The starting design was an antibody Fv that sat against a largely helical face of SarR, a bacterial transcriptional regulator.

SarR sequence: MSKINDINDLVNATFQVKKFFRDTKKKFNLNYEEIYILNHILRSESNEISSKEIAKCSEFKPYYLTKALQKLKDLKLLSKKRSLQDERTVIVYVTDTQKANIQKLISELEEYIKN

Starting Fv: VH: QVQLVQSGAEVKKPGSSVKVSCKASGGSINKGIIGWVRQAPGQGLEWVGSVYAKYDEINYARKFQGRVTITADKSSNIAYMELTSLRFEDTAVYYCARNPIMTTSGGRQILLQGFAVWGQGTTVTVSS VL: QSALTQPPSASGSPGQSVTISCTGTYNDPGRLLIFSWYQQHAGKVPKLMIFEVNRRPSGVPDRFSGSKSGNTASLTVSGLQAEDEADYYCSSYDVFSQITVFGGGTKLTVL

This is the structural model for those sequences.
């Protein structure tokens, strides 16, 4: 990734990012929020993470976070349950199968970074 | 090293049910995927479904949805496939099979896709 | 549910290379297919030759190789030997649906 030193660098980087998300949306039907969440899960040492932690780290507005989590659950890439300690809190978790599938998907998405 | 041993051959009438067992040894069925694959005489391989017992993750091929039930008994280390409303075209050898497992240098086991270990097959014949 | 298409037969002479294709349903968005290949000699259980597109299990000769381009997987058998005569099945696993499908099989004849 190039350093961004001026407006031209910024515009060129923006085109690369827009191309990535356009191409990956076309191929996988996934958007930025969904990819962010999958990557966050893959980088986590735990197979569980609270929706509150995701919201804090991402700064996604609640509507977009809820929509993205529901779509990823519907695609079978992750699971949801309520916290045992606070039933208002949603816990996102992955099975071993789901974690392996997320790894494969992220690896494939990374090929799109290379053009 | 996991080995899979299946129950013996069965002859069934149309409209009845069959339940094939698949016993794992040398490893727990709770640590991987058990798939079911059948092969009719002179025909190709056909996936029926799978189970990951640890999570009760069960998937069925659309063709068998509503007629097949795949289960696992973790305590006995046996997976089962039950097929109901049998038809003549269900005559086949039914295999159970298990995913590959890769162990990293640190000893961590990684779940991989594909079927590396196969049972010997169970012949199910549907005849009147 | 997706079908996988393989040629029903393939042939080659000893020492040659043969490539068997396996093509999935065209251009469906929201899929990621992971391909595997199985060898089956007459009367025997299938044997995994290639998994996760291009990986070989221990004990499979390196003259067996796999690749993918789009929804088409390929198995290449180089240095063809008499014992390679068998039926070959491709299989796909869809990361999103967790559904597996087998191709119809290819009978490989060594001339």

All structures and outcomes here were computed, not measured. Antibody residues carry H: or L: for the heavy or light chain and are numbered sequentially along each; residues without a prefix are SarR's.

The heavy chain gathered around Asp96, with hydrogen bonds from H:Tyr52 and H:Tyr55 and a salt bridge from H:Lys54, while H:Glu57 bonded to Thr95 and Thr97. On the light chain, L:Tyr93 and the backbone of L:Val95 held Asn101, L:Glu52 paired with Lys104, and L:Phe96 lay against the hydrophobic Phe28, Leu77 and Leu105.

The first design, bearing L:G30D and L:S97Q, was predicted to engage SarR far less tightly than the start. L:Gly30 had made a backbone hydrogen bond with Lys27, whereas L:Ser97 only grazed Lys76. Glycine may have allowed a loop shape that aspartate resisted, but the variant had no reliable placement to confirm this.

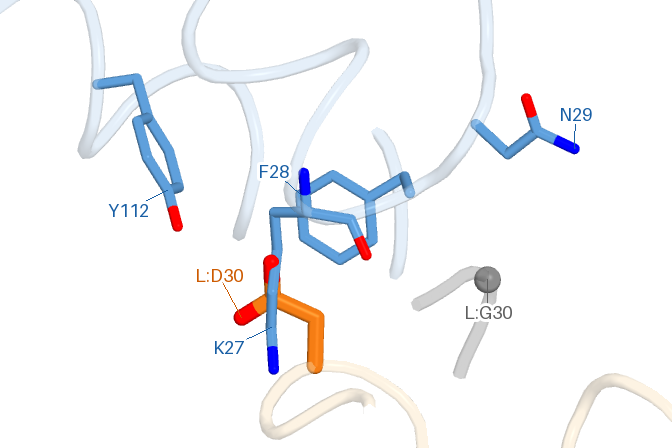
L:G30D overlaid on the earlier pose near Lys27 and Phe28, with the old residue gray, the new one orange and SarR's residues blue. Here and below, any dashes link polar atoms that lie close in one sampled model; a bond that most other predictions lack is treated as absent in the text.

With H:L111R, H:Q113M, L:L32N and L:Q98H, the complex was expected to form less readily. H:Leu111 had rested on Asp96 and Thr97, and L:Leu32 on Leu105 and Glu108, while the glutamines hardly reached SarR. The new pose was uncertain, but making both leucines polar plausibly cost packing.

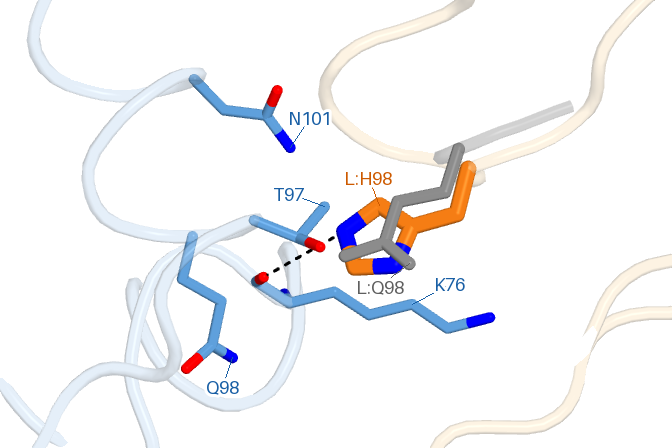
L:Q98H beside SarR's Lys76, Thr97, Gln98 and Asn101.

Swapping in H:Y55R, H:E57L, L:F96Y and L:S97E made predicted binding far worse. No dependable structure emerged, though leucine could not have kept H:Glu57's side-chain hydrogen bonds to the threonines, and tyrosine added a polar hydroxyl to a ring that had hydrophobic neighbours.

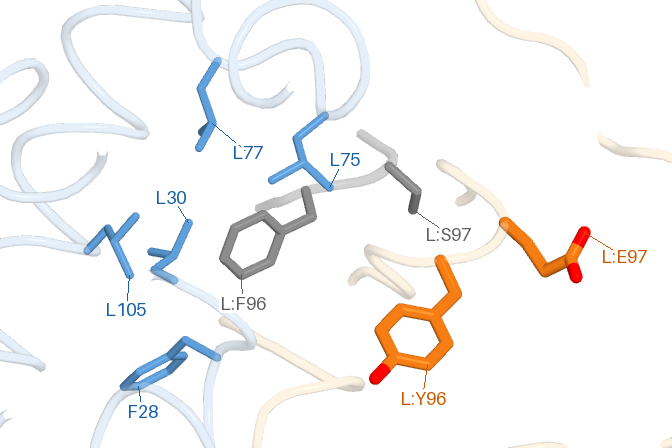
L:F96Y and L:S97E on the earlier pose, with Phe28, Leu75, Leu77 and Leu105.

Together, H:Y52H and L:Y93Q pushed modelled binding sharply downward. The tyrosines had supplied both packing and hydrogen bonds, to Asp96 and Asn101 respectively. Histidine and glutamine can also hydrogen-bond, so shorter reach was a possible cause, although the complex was too uncertain to tell.

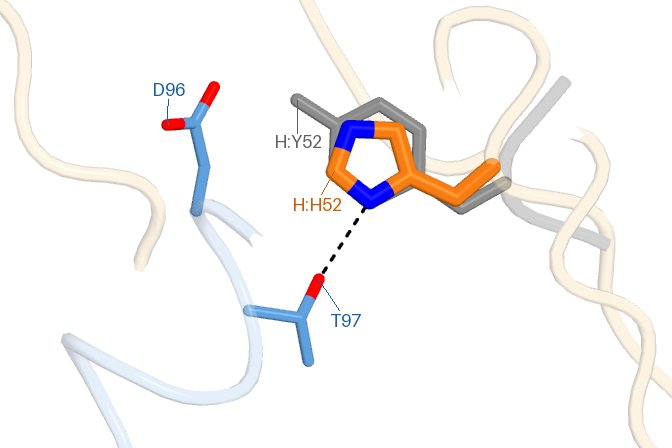
H:Y52H next to Asp96 and Thr97.

The predicted grip of the design with H:G106S and L:P29V tightened. Direct contacts did not explain why: H:Ser106, like the glycine, had no lasting partner, and L:Val29 brushed Lys26 and Lys27 as proline had. Next door, however, L:Asp28 gained a salt bridge to Lys27, perhaps because removing proline let the loop adjust. This became the current lead, and both swaps were carried forward.

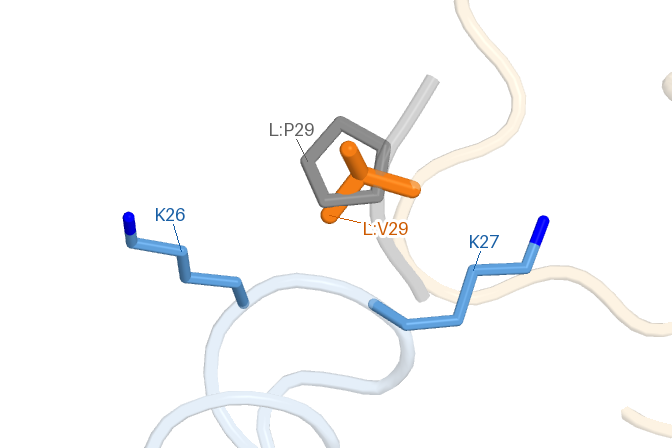
L:P29V alongside Lys26 and Lys27.

Following H:G32A, H:N99G, L:R31H and L:Q98R, computed binding was greatly reduced relative to the current lead. The heavy-chain positions had made no stable contact and the light-chain ones only glancing contact, so the interface offered little explanation. Removing one glycine and adding another might have disturbed the heavy-chain loops, but the pose was unresolved.

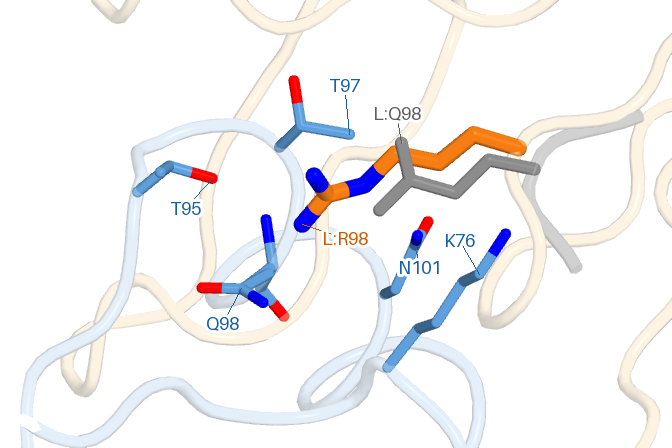
L:Q98R superimposed on the earlier pose near Lys76, Thr97 and Asn101.

A design carrying H:Y55F, L:Y93F, L:V95L and L:F96R was predicted to hold SarR much less tightly. It lost the tyrosine hydroxyls facing Asp96 and Asn101, enlarged the valine beside Asn101 and Lys104, and put a charge where L:Phe96 had met the hydrophobic patch. Without a trustworthy pose, any of these could have been responsible.

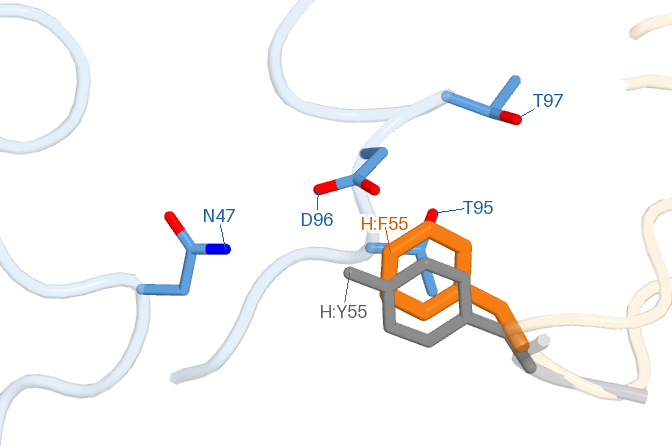
H:Y55F set on the earlier pose beside Thr95, Asp96 and Thr97.

After H:Y55R and L:Y93K, the complex was expected to form far less readily. Rings that had lain against Asp96 and Asn101 and bonded to them gave way to flexible, positive side chains. The antibody found no clear position, possibly because extra positive charge suited this lysine-rich face poorly.

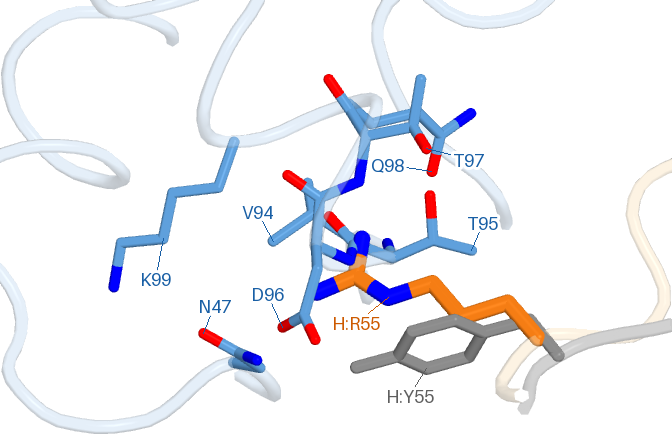
H:Y55R on the earlier pose, among Asn47, Thr95, Asp96 and Lys99.

With H:I33Y, H:E57T, H:N59P and L:G30A, the antibody was predicted to bind much worse. H:Ile33 and H:Asn59 had been marginal contacts, but H:Glu57 had bonded to Thr95 and Thr97, and L:Gly30 to Lys27. Lost reach at H:57, or backbone strain from proline or alanine, could account for this, though the new arrangement remained unclear.

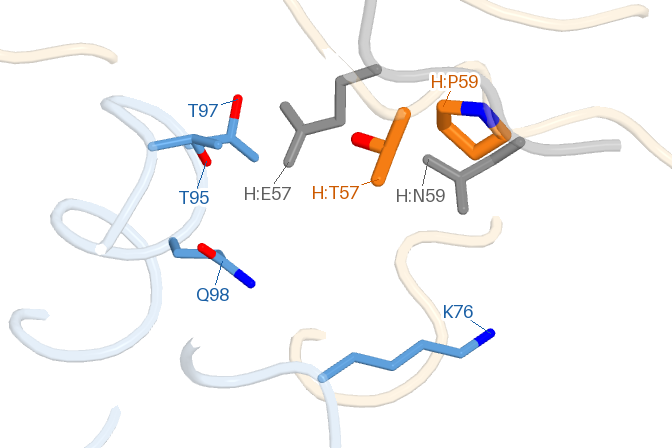
H:E57T and H:N59P near Lys76, Thr95 and Thr97.

The combination of H:Y55I, L:L32I, L:F96P and L:S97G drove computed binding steeply down. Isoleucine lacked H:Tyr55's hydroxyl for Asp96, and proline could hardly cover Phe28, Leu75, Leu77 and Leu105 as L:Phe96 had. Those seemed likelier causes than reshaping L:Leu32 or trimming the peripheral serine, but there was no firm structure to check.

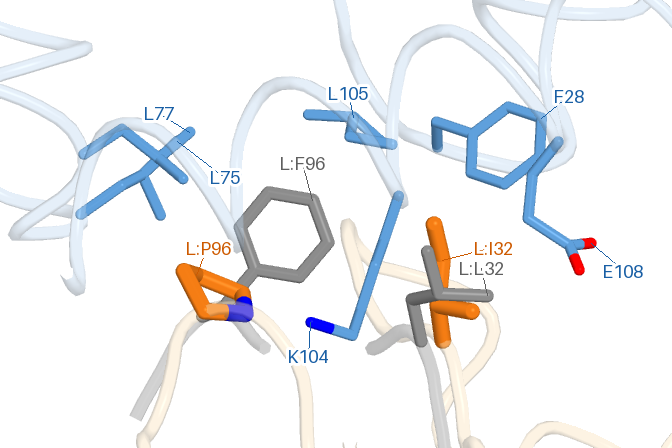
L:F96P and L:L32I with Phe28, Leu75, Leu77, Lys104, Leu105 and Glu108.

The modelled grip of the L:D28E and L:Y93D design loosened greatly. L:Glu28 kept the negative charge yet lost the salt bridge to Lys27, and L:Asp93 retained neither the tyrosine's hydrogen bond nor its packing with Asn101. A new salt bridge from L:Lys68 to Glu108 did not compensate. Side-chain length appeared to matter at both swapped sites.

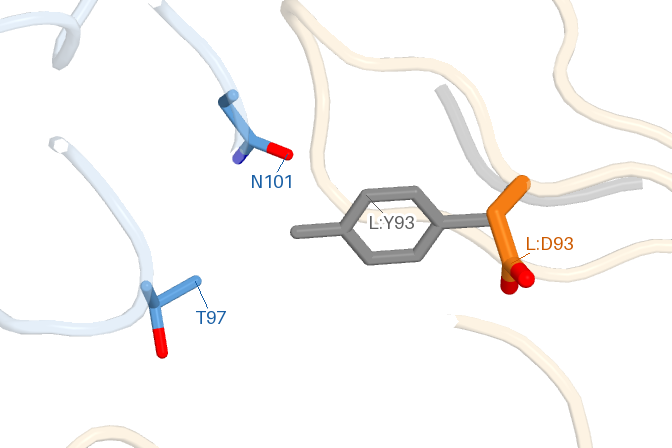
L:Y93D near Thr97 and Asn101.

Following H:K54R, H:Y55L, H:E57N and L:F96Y, predicted binding was strongly reduced. The heavy-chain swaps all altered the polar network around Thr95, Asp96 and Thr97, while the light-chain swap again brought a hydroxyl to the hydrophobic patch. The pose was too doubtful to show whether arginine preserved H:Lys54's salt bridge.

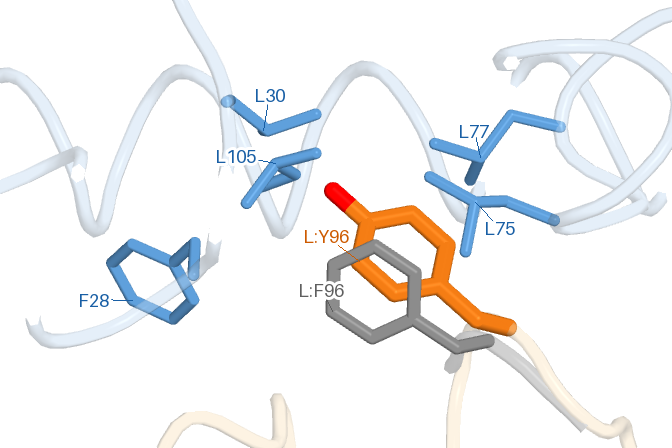
L:F96Y overlaid on the earlier pose amid Phe28, Leu30, Leu75, Leu77 and Leu105.

The design bearing L:R31M and L:L32K was computed to engage SarR less tightly than the current lead. L:Arg31 had skimmed Lys27 and Phe28, and L:Leu32 had nestled against Lys104, Leu105 and Glu108; neither replacement kept a consistent contact. The bonds to Lys27 and L:Glu52's salt bridge to Lys104 also vanished. Although L:Leu33 gained a backbone hydrogen bond to Lys104, the losses suggested a wider shift of the light chain.

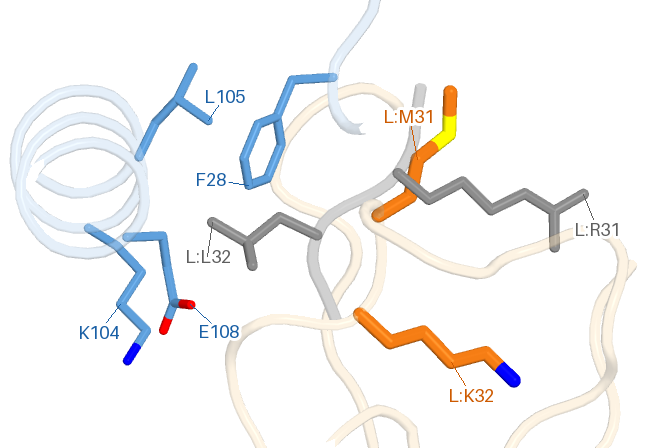
L:L32K and L:R31M beside Phe28, Lys104, Leu105 and Glu108.

With H:Y55N, L:E52V, L:Y93T and L:Q98E, the complex was expected to assemble much less readily. Valine could not replace L:Glu52's charge opposite Lys104, and the small polar residues probably fell short of the tyrosines' contacts with Asp96 and Asn101. L:Gln98 had contributed little contact, and its replacement could not be reliably placed.

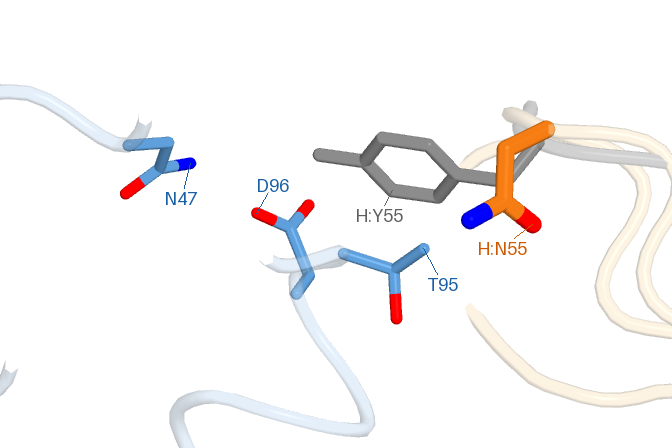
H:Y55N on the earlier pose by Asn47, Thr95 and Asp96.

Making H:Y52R, H:Y55K, L:Y93N and L:F96Y left predicted binding far worse. Positive side chains might look like natural partners for Asp96, but H:Lys54 already filled that role, and the swaps removed rings that had fitted against it. The partners of Asn101 and the hydrophobic patch changed too, and no convincing pose separated these effects.

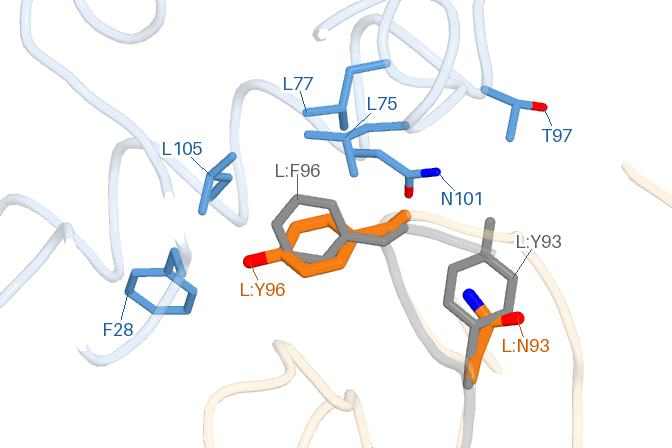
L:F96Y and L:Y93N laid over the earlier pose, with Phe28, Asn101 and Leu105.

Together, H:Y55E, H:Q109E, L:R31H and L:Q98R pushed modelled binding sharply upward. H:Glu55 stayed against Thr95 and Asp96 and hydrogen-bonded to the backbone of Asp96 and Thr97, despite the nearby negative side chain of Asp96. Where L:Gln98 had only grazed the surface, L:Arg98 bonded to the backbone of Lys76 and leaned on Thr97. L:His31 remained peripheral, and H:Glu109 had no steady partner.

Elsewhere, H:Leu111 gained a backbone hydrogen bond to Lys104 and L:Lys68 paired with Glu108, while H:Glu57 let go of Thr95 and L:Asp28 lost its salt bridge. Both light-chain swaps had earlier appeared in a design that fared far worse, so their company evidently mattered, and no single swap could take the credit. All four were carried into the current lead.

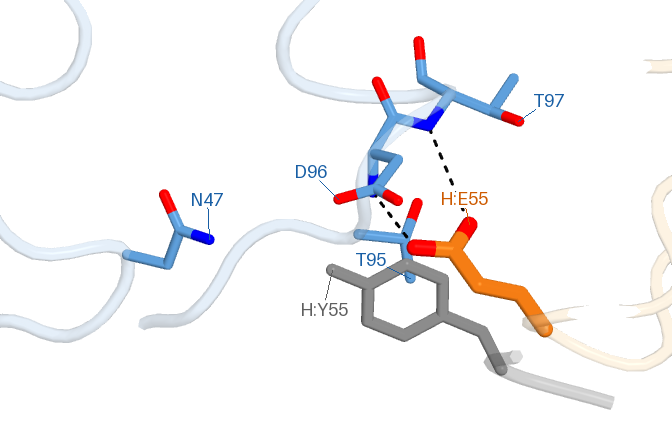
H:Y55E with Asn47, Thr95, Asp96 and Thr97.

The predicted grip of the design with H:I110T, L:I34T, L:Y93F and L:F96Y slackened greatly against that lead. H:Ile110 had made no lasting contact, but L:Ile34 had rested on Lys104. The aromatic swaps removed a hydroxyl beside polar Asn101 and added one beside Phe28, Leu75 and Leu105, plausibly a mismatch both ways, though the pose was uncertain.

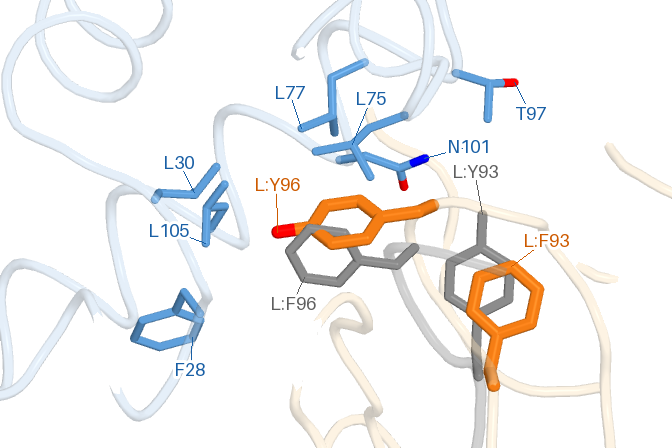
L:F96Y and L:Y93F near Phe28, Leu75, Asn101 and Leu105.

The best design overall combined H:G106S and L:P29V with H:Y55E, H:Q109E, L:R31H and L:Q98R. Its interface was modelled with confidence, and it was predicted to bind far better than the start.

Final Fv: VH: QVQLVQSGAEVKKPGSSVKVSCKASGGSINKGIIGWVRQAPGQGLEWVGSVYAKEDEINYARKFQGRVTITADKSSNIAYMELTSLRFEDTAVYYCARNPIMTTSSGREILLQGFAVWGQGTTVTVSS VL: QSALTQPPSASGSPGQSVTISCTGTYNDVGHLLIFSWYQQHAGKVPKLMIFEVNRRPSGVPDRFSGSKSGNTASLTVSGLQAEDEADYYCSSYDVFSRITVFGGGTKLTVL

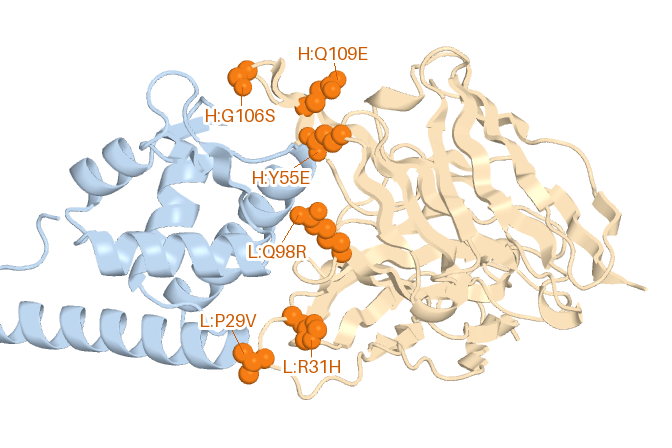
The final complex, with SarR pale blue, the antibody pale orange and the side chains that differed from the start as orange spheres.

The predictions favored a binder with a plain aromatic ring, L:Phe96, on the patch formed by Phe28, Leu75 and Leu105, supported by hydrophobic L:Leu32. Asn101 was best served by the ring and hydroxyl of L:Tyr93 and the backbone of L:Val95, and Asp96 by H:Tyr52 and positively charged H:Lys54. Around them, H:Glu57 bonded to Thr97, L:Gly30 met the backbone of Lys27, and L:Glu52 and L:Lys68 offered opposite charges to Lys104 and Glu108. The largest gain came with side chains that reached SarR's backbone, glutamate at H:55 and arginine at L:98.

The predictions disfavored designs that replaced L:Tyr93, L:Phe96 or L:Gly30, even conservatively, made L:Leu32 polar, or put a positive or purely hydrophobic residue at H:55. Because every swap came with others, these preferences were inferred from combinations, with the most consistent support for keeping L:Tyr93 and L:Phe96.